# Substitutions in an antibody Fv against the bacterial toxin HicA

Target, HicA: MPRKLPQVSGDELLRALKRLGFVEQRQRGSHVHLKRLSDNRRLTVPIHKGKTIPPGTLRAILRDGELSVEDLIANL

Starting Fv, numbered sequentially along each chain: VH: EVQLQESGPSLVKPSQTLSLTCSVTGDSITSGFWNWIRKFPGNKLEYMGYIDYEGYTRYNPSLESRISITRDTSKNQYYLQLNSVTTEDTATYFCARTGTGLTIDYWGQGTTLTVSS VL: QAVVTQESALTTSPGETVTLTCRSSTGAIKSHDIVNWVQEKPDHLFTGLIGGFLKRIPGVPARFSGSLIGDKAALTITGAQTEDEAIYFCALKGPNAWVFGGGTKLTVL

Structure prediction before any mutation:
């Protein structure tokens, strides 16, 4: 399977992360903090209306969440 | 169909380094998570660690001082090294994939390794 | 680290419904927890059955289902068959590693 990273907004990423077991804890300014309670993975997602998440930031979020690109795509 | 096959020596002496290869067909190791799991005599399973689709690793803390997982994407293989083995490392070693949904879905057939002088 | 506990052995008969359980020392297993179930048949033949979010892995017979019962994760075989005689492990995703239970030997007589 190609590992091409999709272009997604912060809101799209949040929805996918919630489907993948993350629970929103709080929001501070433009940043939403999430945690997956099963393994205590903590993620922070920047939300900027109308903007996609930079590729490097998206890769770091997926890595910290132990999620594949395919996991993200399947939950968009 | 994804298939995983372990290979390596069946006997290693104490204090040596155990080295195993997992050969993968039917999918690329540049997608998903690629695990090593071992089964001790008496049916106890221990998760050892993974290498992910970008080459980043995560190890069980109980093994972190001795374990190394690496890969060769051109051969579609990933590898286990375990240093300073003792007889307590005698086990059957499995490679396994974690696919989407945090699901361990494909397992190799296992290779039994004995640590003995 | 969590200790994951399973029944050591269970016996059932063909056509009956049997439920295996999986319990964590750290507390109740909840819907947001990641639980897998795997089957081991003779000669180290491991096959995944139930993946994360209680979803049956594609290709696994429909008689296998995952659920939560009280504080435990459960694997139910509805209409057990003789080929279901095997050892069943649950695995919980922990912060640093998967944690496997001790396995349940299921006998089908």
């Amino acid at each position: 399977m190609p590992r091409k990273l999709p272009q997604v907004s912060g809101d799209e990423l949040l929805r996918a992360l919630k489907r993948l077991g993350f629970v929103e804890q709080r929001q501070r300014g433009s940043h939403v903090h999430l945690k997956r309670l099963s393994d205590n993975r903590r993620l922070t997602v920047p939300i900027h209306k109308g903007k996609t998440i930079p590729p490097g930031t998206l890769r770091a979020i997926l890595r910290d969440g132990e999620l594949s690109v395919e996991d993200l795509i399947a939950n968009l | 169909e994804v298939q995983l096959q372990e290979s390596g020596p069946s006997l290693v002496k104490p204090s040596q380094t155990l080295s195993l290869t997992c050969s993968v067909t039917g999918d690329s190791i540049t997608s998903g998570f690629w695990n090593w799991i071992r089964k001790f005599p008496g049916n106890k399973l221990e998760y050892m660690g993974y290498i992910d689709y970008e080459g980043y690793t995560r190890y069980n803390p109980s093994l972190e001082s001795r374990i190394s997982i690496t890969r060769d994407t051109s051969k579609n293989q990933y590898y286990l090294q375990l240093n300073s083995v003792t007889t307590e490392d005698t086990a059957t070693y499995f490679c396994a994939r974690t696919g989407t949904g945090l699901t361990i879905d494909y397992w190799g057939q296992g290779t039994t390794l004995t640590v003995s002088s | 680290q969590a200790v994951v506990t399973q029944e050591s052995a269970l016996t059932t008969s063909p056509g009956e419904t049997v439920t295996l359980t999986c319990r964590s020392s750290t507390g109740a297993i909840k819907s947001h927890d990641i639980v897998n179930w795997v089957q081991e048949k003779p000669d180290h033949l491991f096959t995944g059955l139930i993946g994360g979010f209680l979803k049956r892995i594609p290709g696994v017979p429909a008689r296998f289902s995952g659920s939560l019962i009280g504080d435990k994760a459960a694997l139910t075989i509805t209409g057990a068959q003789t080929e279901d005689e095997a050892i069943y492990f649950c695995a919980l995703k922990g912060p640093n590693a998967w944690v496997f239970g001790g396995g349940t030997k299921l006998t089908v007589l």

Every structure and binding outcome described here was predicted by computation, and none was measured.

Mutant 1. Heavy-chain T98R replaced a CDR-H3 threonine that had no stable contact with the target. Predicted affinity increased over the starting design, and the mutant became the running best. Arg98 hydrogen-bonded to the backbone of target Glu66 and formed a salt bridge with target Asp71. The long, positive side chain probably reached an acidic patch that threonine could not.

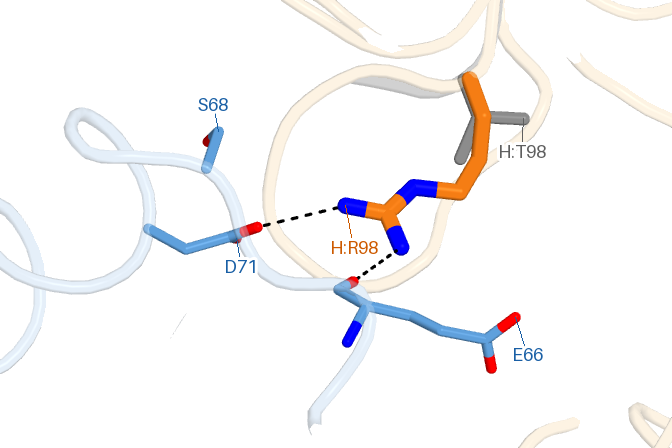
Heavy-chain T98R, with the old side chain in gray, the new one in orange, and target Glu66, Ser68 and Asp71 in blue. These views use one predicted model apiece and draw its polar contacts as dashes; only those that persist from model to model count as bonds in the text.

Mutant 2. Heavy-chain T30P and Y50G were combined with light-chain G94S. Tyr50 had packed against and hydrogen-bonded to target Glu66, while Thr30 and Gly94 had only grazed target Pro2 and Asp39, respectively. Predicted affinity decreased sharply, and the set was dropped. Pro30 and Ser94 remained marginal, and Gly50 lost hold of Glu66. Removing the tyrosine was the likeliest cause, though it was not tested alone.

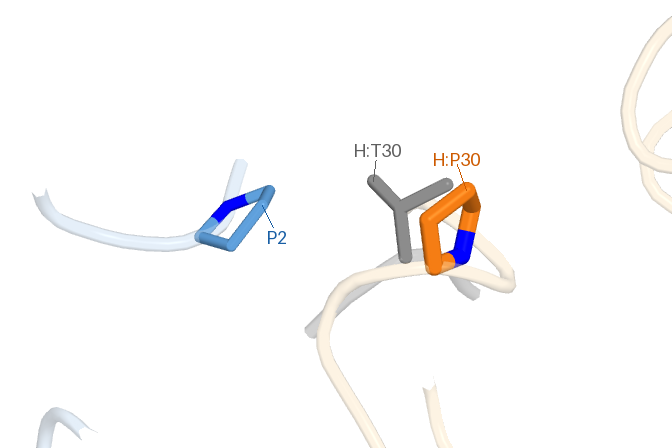
Heavy-chain T30P beside target Pro2.

Mutant 3. Heavy-chain S31R changed a CDR-H1 serine that had brushed target Glu70. Predicted affinity was higher, so the substitution was carried forward. Arg31 packed against Glu70 and hydrogen-bonded to the backbone of target Met1, although light-chain His32 lost contact with target Ser38. The added reach appeared to anchor the loop to the target's N-terminus.

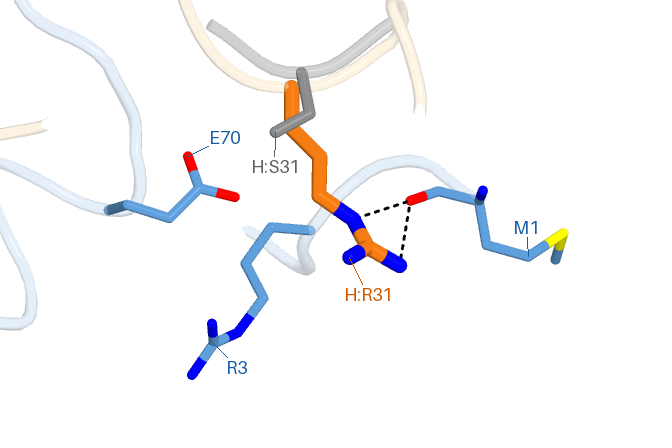
Heavy-chain S31R with target Met1, Arg3 and Glu70.

Mutant 4. Heavy-chain L102F exchanged a CDR-H3 leucine that had rested against target Arg36. Predicted affinity increased, making this the running best. Phe102 kept that contact and added target Leu67, while light-chain His32 regained target Ser38. The larger ring plausibly filled the space beside the hydrophobic Leu67 more completely.

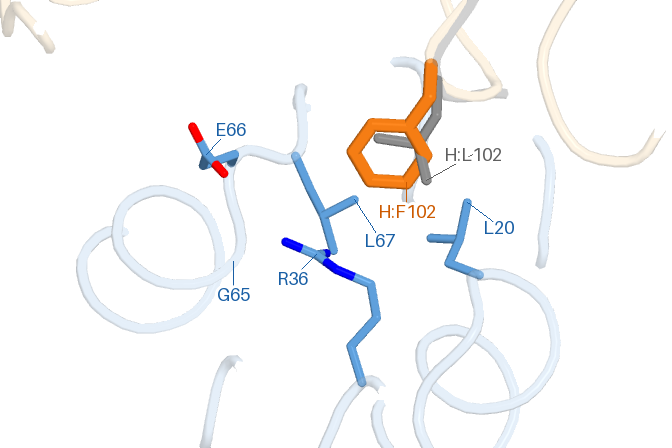
Heavy-chain L102F among target Leu20, Arg36, Glu66 and Leu67.

Mutant 5. Heavy-chain G99K and T103A came with light-chain H32Y. Neither heavy-chain residue had engaged the target steadily, whereas His32 had lain against target Leu37 and Ser38. The combination had higher predicted affinity, and all three substitutions were kept. Lys99 packed against target Glu70, and its backbone hydrogen-bonded to target Ser68. Tyr32 retained the histidine's partners, and Ala103 made no lasting contact. Heavy-chain Arg31 shifted from target Glu70 to Pro2 and Arg3, heavy-chain Tyr53 stopped packing against target Leu67, and heavy-chain Glu54 lost its salt bridge to target Arg59. A lysine beside the acidic helix may have helped, but its share could not be separated.

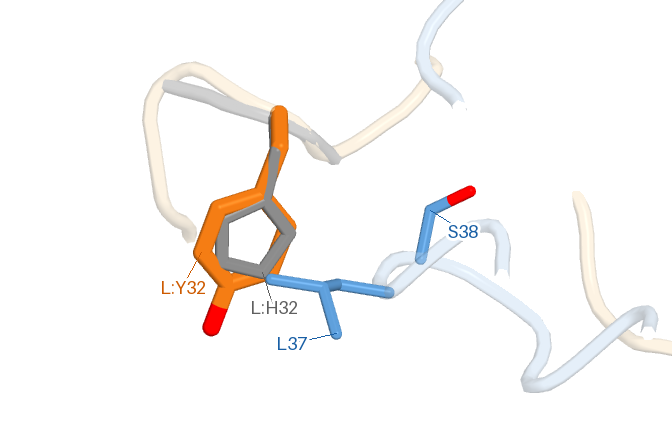
Light-chain H32Y with target Leu37 and Ser38.

Mutant 6. Heavy-chain S28A and Y56L were joined by light-chain Y32R. Ser28 had hydrogen-bonded to the backbone of target Met1, Tyr56 had leaned on target Arg63, and Tyr32 had covered target Leu37 and Ser38. Predicted affinity was lower, and the running best stood. Leu56 still met Arg63, but Ala28 only skimmed Met1 and Arg32 hardly reached Ser38. Either weakened contact could have been responsible.

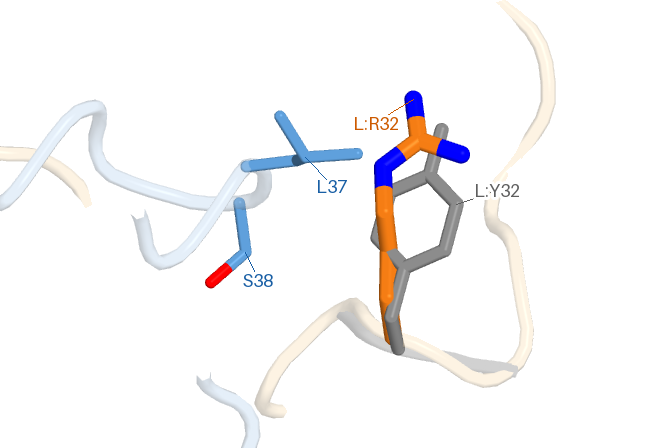
Light-chain Y32R with target Leu37 and Ser38.

Mutant 7. Heavy-chain Y56G removed the CDR-H2 ring that had packed against target Arg63. Predicted affinity was essentially unchanged, and the substitution was not kept. Gly56 scarcely contacted Arg63, but heavy-chain Asp52 formed a salt bridge with that arginine and heavy-chain Tyr53 packed against it. These neighbours may have compensated for the missing ring.

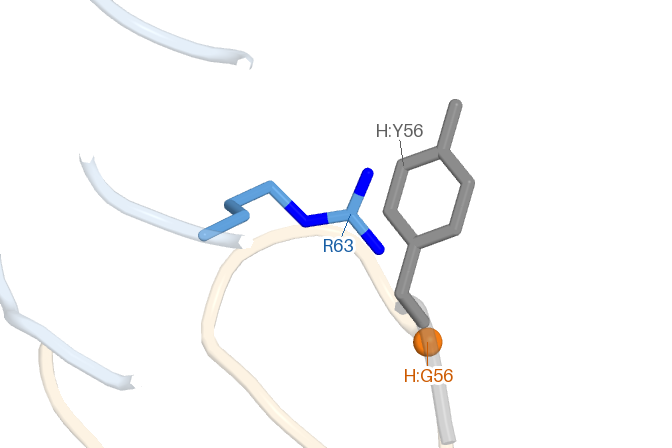
Heavy-chain Y56G beside target Arg63.

Mutant 8. Heavy-chain Y56F took only the hydroxyl from the same tyrosine at target Arg63. Predicted affinity held steady, leaving the running best in place. Phe56 packed against Arg63 as before, suggesting that the hydroxyl contributed little.

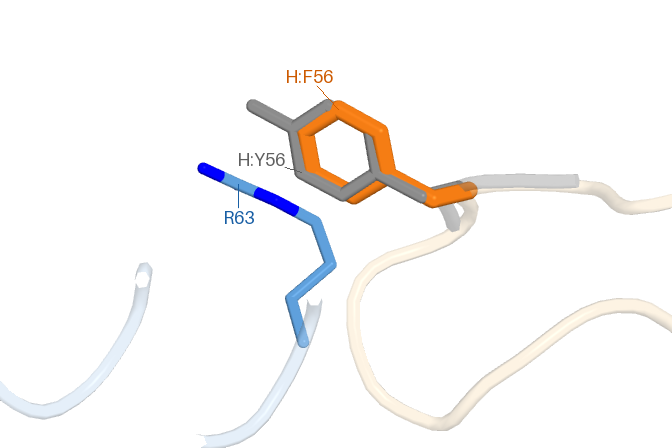
Heavy-chain Y56F beside target Arg63.

Mutant 9. Heavy-chain T100K replaced a CDR-H3 threonine lying against target Glu70. There was no appreciable change in predicted affinity, and threonine stayed. Lys100 also packed against Glu70 but formed no salt bridge, so a nearby opposite charge was apparently not enough.

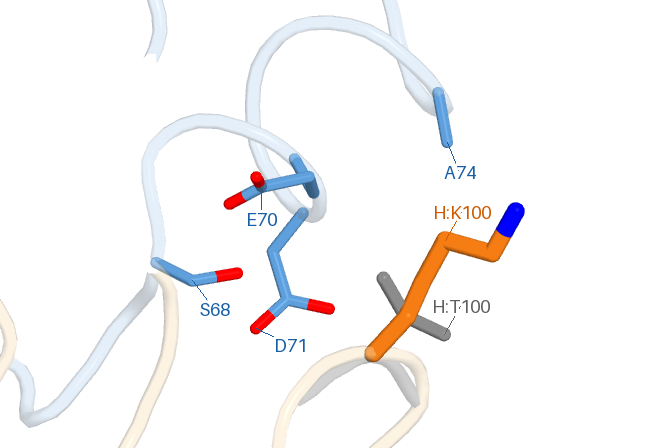
Heavy-chain T100K with target Ser68, Glu70, Asp71 and Ala74.

Mutant 10. Heavy-chain Y56W enlarged the ring that had rested on target Arg63. Predicted affinity remained about the same, and the mutant was set aside. Trp56 met Arg63 and found no new partner, which probably left its extra surface unused.

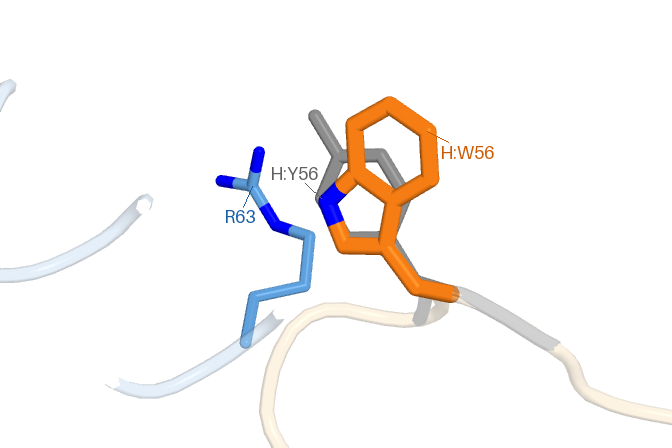
Heavy-chain Y56W beside target Arg63.

Mutant 11. Heavy-chain S28F replaced the CDR-H1 serine hydrogen-bonded to the backbone of target Met1. Predicted affinity was comparable to that of the running best, which was retained. Phe28 packed against Met1 instead, perhaps trading the hydrogen bond for a nonpolar contact of similar worth.

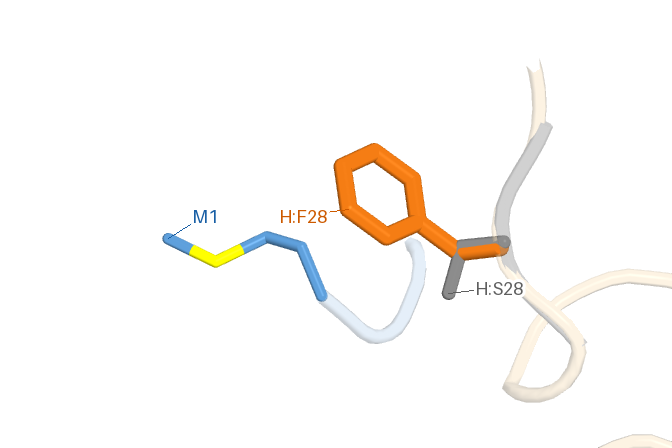
Heavy-chain S28F beside target Met1.

Mutant 12. Heavy-chain Y53T was combined with light-chain Y32M and G94L. Tyr53 had hydrogen-bonded to the backbone of target Leu67 and packed against target Ser68 and Val69. Tyr32 had contacted target Leu37 and Ser38, and Gly94 had grazed target Asp39. Predicted affinity was much lower, and none of the three was kept. Thr53 no longer engaged the target, Met32 lay against target Gly21, and Leu94 remained peripheral. Losing both tyrosines' contacts at once probably mattered, although no single substitution could be blamed.

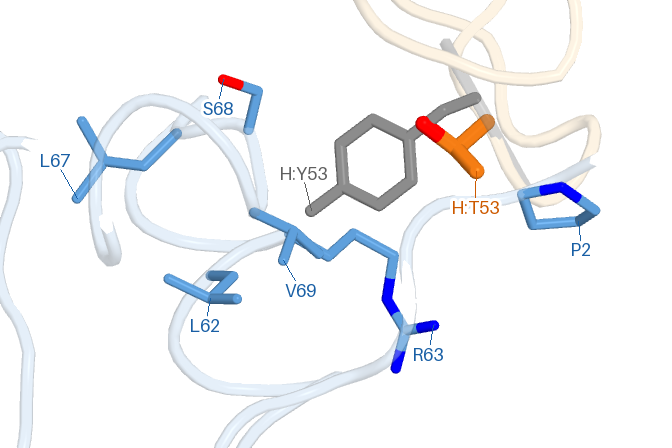
Heavy-chain Y53T with target residues including Leu67, Ser68 and Val69.

Mutant 13. Heavy-chain D52W changed a CDR-H2 aspartate in only glancing contact with target Arg63. A large decrease in predicted affinity followed, and aspartate was retained. Trp52 packed against target Leu62 and Arg63, but heavy-chain Tyr53 lost its hydrogen bond to target Leu67 and its packing against target Ser68. The salt bridge from heavy-chain Glu54 moved from target Arg63 to Arg59. The bulky indole seemed to gain contacts by displacing its neighbours.

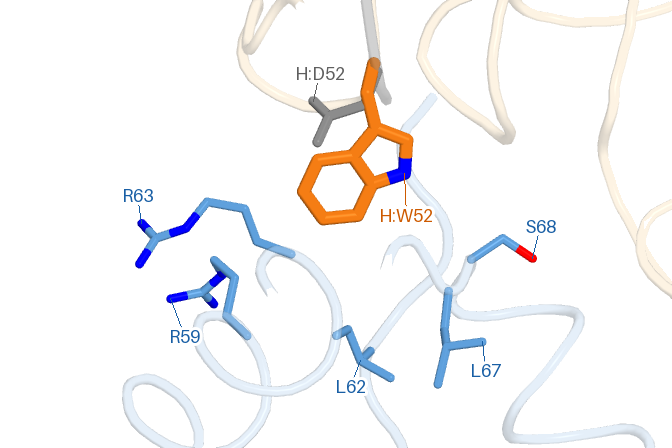
Heavy-chain D52W among target Arg59, Leu62, Arg63, Leu67 and Ser68.

Mutant 14. Heavy-chain Y53M replaced the tyrosine that had bonded to the backbone of target Leu67 and lain across target Ser68 and Val69. Predicted affinity hardly moved, and tyrosine stayed. Met53 kept only the Ser68 packing, while heavy-chain Glu54 gained packing against target Arg59. The hydrogen bond thus appeared dispensable when a long side chain still reached the target.

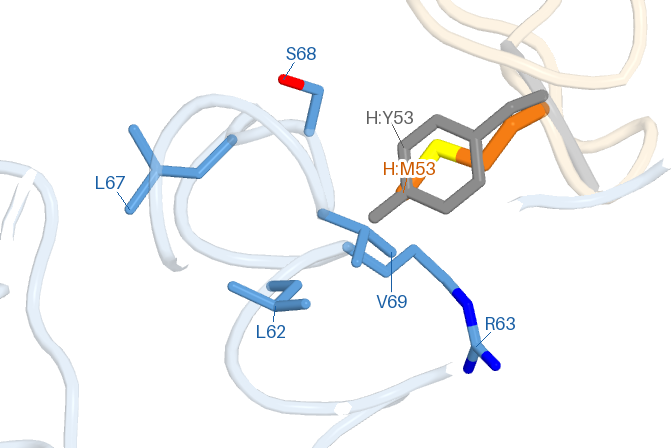
Heavy-chain Y53M with target Leu62, Arg63, Leu67, Ser68 and Val69.

Mutant 15. Heavy-chain R58E reversed the charge of a CDR-H2 arginine that had packed against and salt-bridged target Glu66 while sitting near the like-charged target Arg41. Predicted affinity decreased, and the substitution was discarded. Glu58 paired with Arg41 but put negative charge beside Glu66. Heavy-chain Tyr50 and Arg98 lost their hydrogen bonds to Glu66, though Arg98 gained a salt bridge to it. Disturbing this network likely cost more than the new pairings returned.

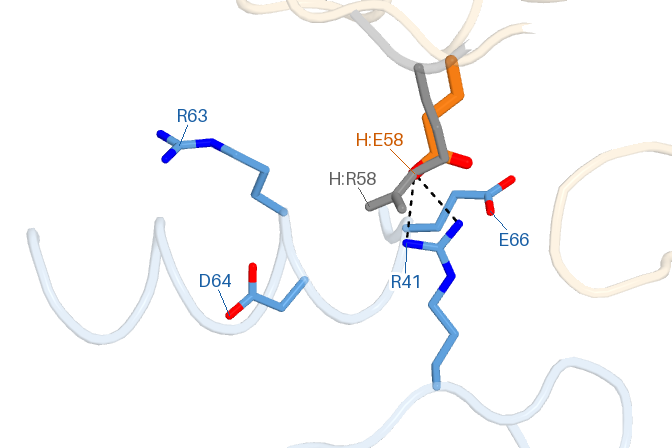
Heavy-chain R58E with target Arg41, Arg63, Asp64 and Glu66.

Mutant 16. Heavy-chain R31S restored the starting serine where arginine had bonded to the backbone of target Met1 and packed against target Pro2 and Arg3. Predicted affinity was lower, so arginine remained. Ser31 merely brushed target Glu70, and heavy-chain Thr30 also lost its hydrogen bond to Met1. The arginine's hold on the N-terminus apparently outweighed any repulsion from Arg3.

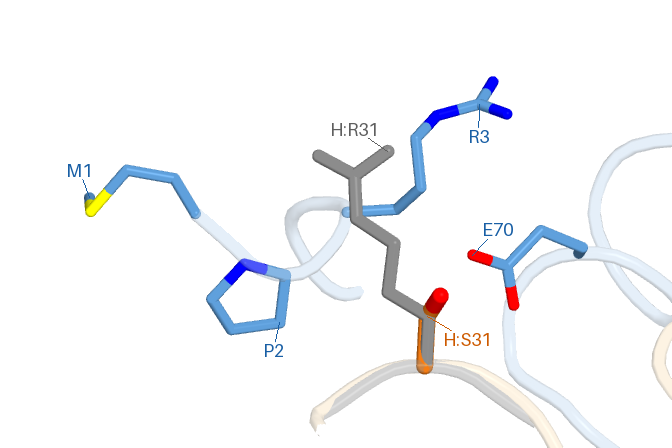
Heavy-chain R31S with target Met1, Pro2, Arg3 and Glu70.

Mutant 17. Light-chain F53Y added a hydroxyl to a CDR-L2 ring that had sat against target Leu20 and Gly21. Predicted affinity stayed level, and the substitution was not adopted. The tyrosine hydrogen-bonded to the backbone of Leu20 in place of that packing, seemingly an even exchange.

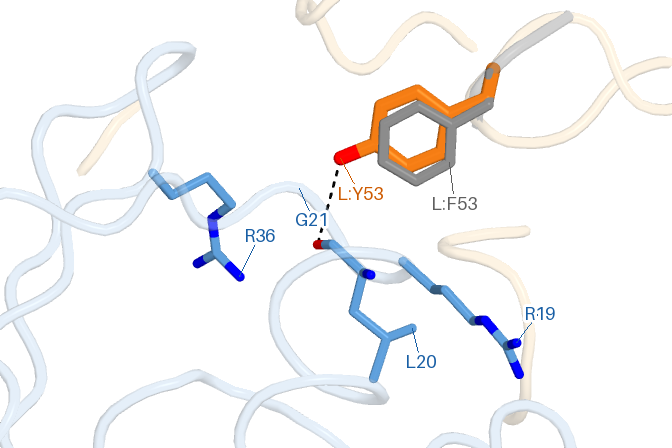
Light-chain F53Y with target Arg19, Leu20, Gly21 and Arg36.

The overall best was mutant 5, carrying heavy-chain S31R, T98R, G99K, L102F and T103A with light-chain H32Y. Its predicted affinity was much higher than that of the starting design, and its interface was modelled with confidence.

Final Fv: VH: EVQLQESGPSLVKPSQTLSLTCSVTGDSITRGFWNWIRKFPGNKLEYMGYIDYEGYTRYNPSLESRISITRDTSKNQYYLQLNSVTTEDTATYFCARRKTGFAIDYWGQGTTLTVSS VL: QAVVTQESALTTSPGETVTLTCRSSTGAIKSYDIVNWVQEKPDHLFTGLIGGFLKRIPGVPARFSGSLIGDKAALTITGAQTEDEAIYFCALKGPNAWVFGGGTKLTVL

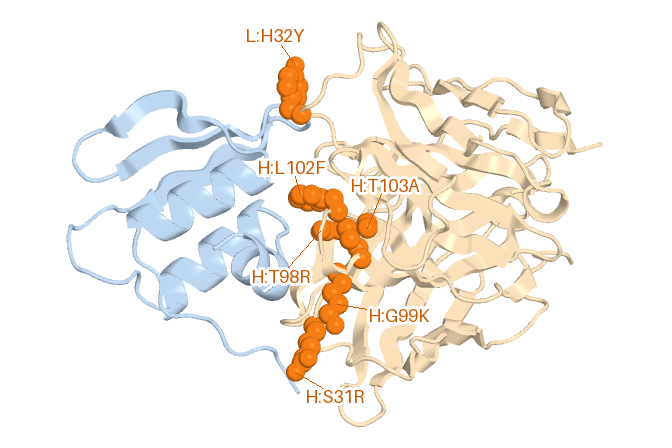
The whole final complex, with the target in pale blue, the binder in pale orange, and side chains that differ from the start as orange spheres.

The predictions favored a binder that surrounded HicA's acidic stretch from Glu66 to Asp71 with positive and aromatic side chains. Target Glu66 appeared central, held by heavy-chain Tyr50, Arg58 and Arg98 and by light-chain Lys93, which also paired with target Asp39. Single substitutions supported arginine at heavy-chain 98, arginine at heavy-chain 31 to reach the target's N-terminus, and phenylalanine at heavy-chain 102 against target Leu67. Heavy-chain Lys99 and light-chain Tyr32 were supported only as part of a group.

Heavy-chain 56 tolerated side chains as different as glycine and tryptophan. Heavy-chain Phe28, Met53 and Lys100 and light-chain Tyr53 were each accepted without gain. The predictions argued against an acid at heavy-chain 58, a bulky ring at heavy-chain 52, a return to serine at heavy-chain 31, and the combinations that removed heavy-chain Tyr50 or light-chain Tyr32.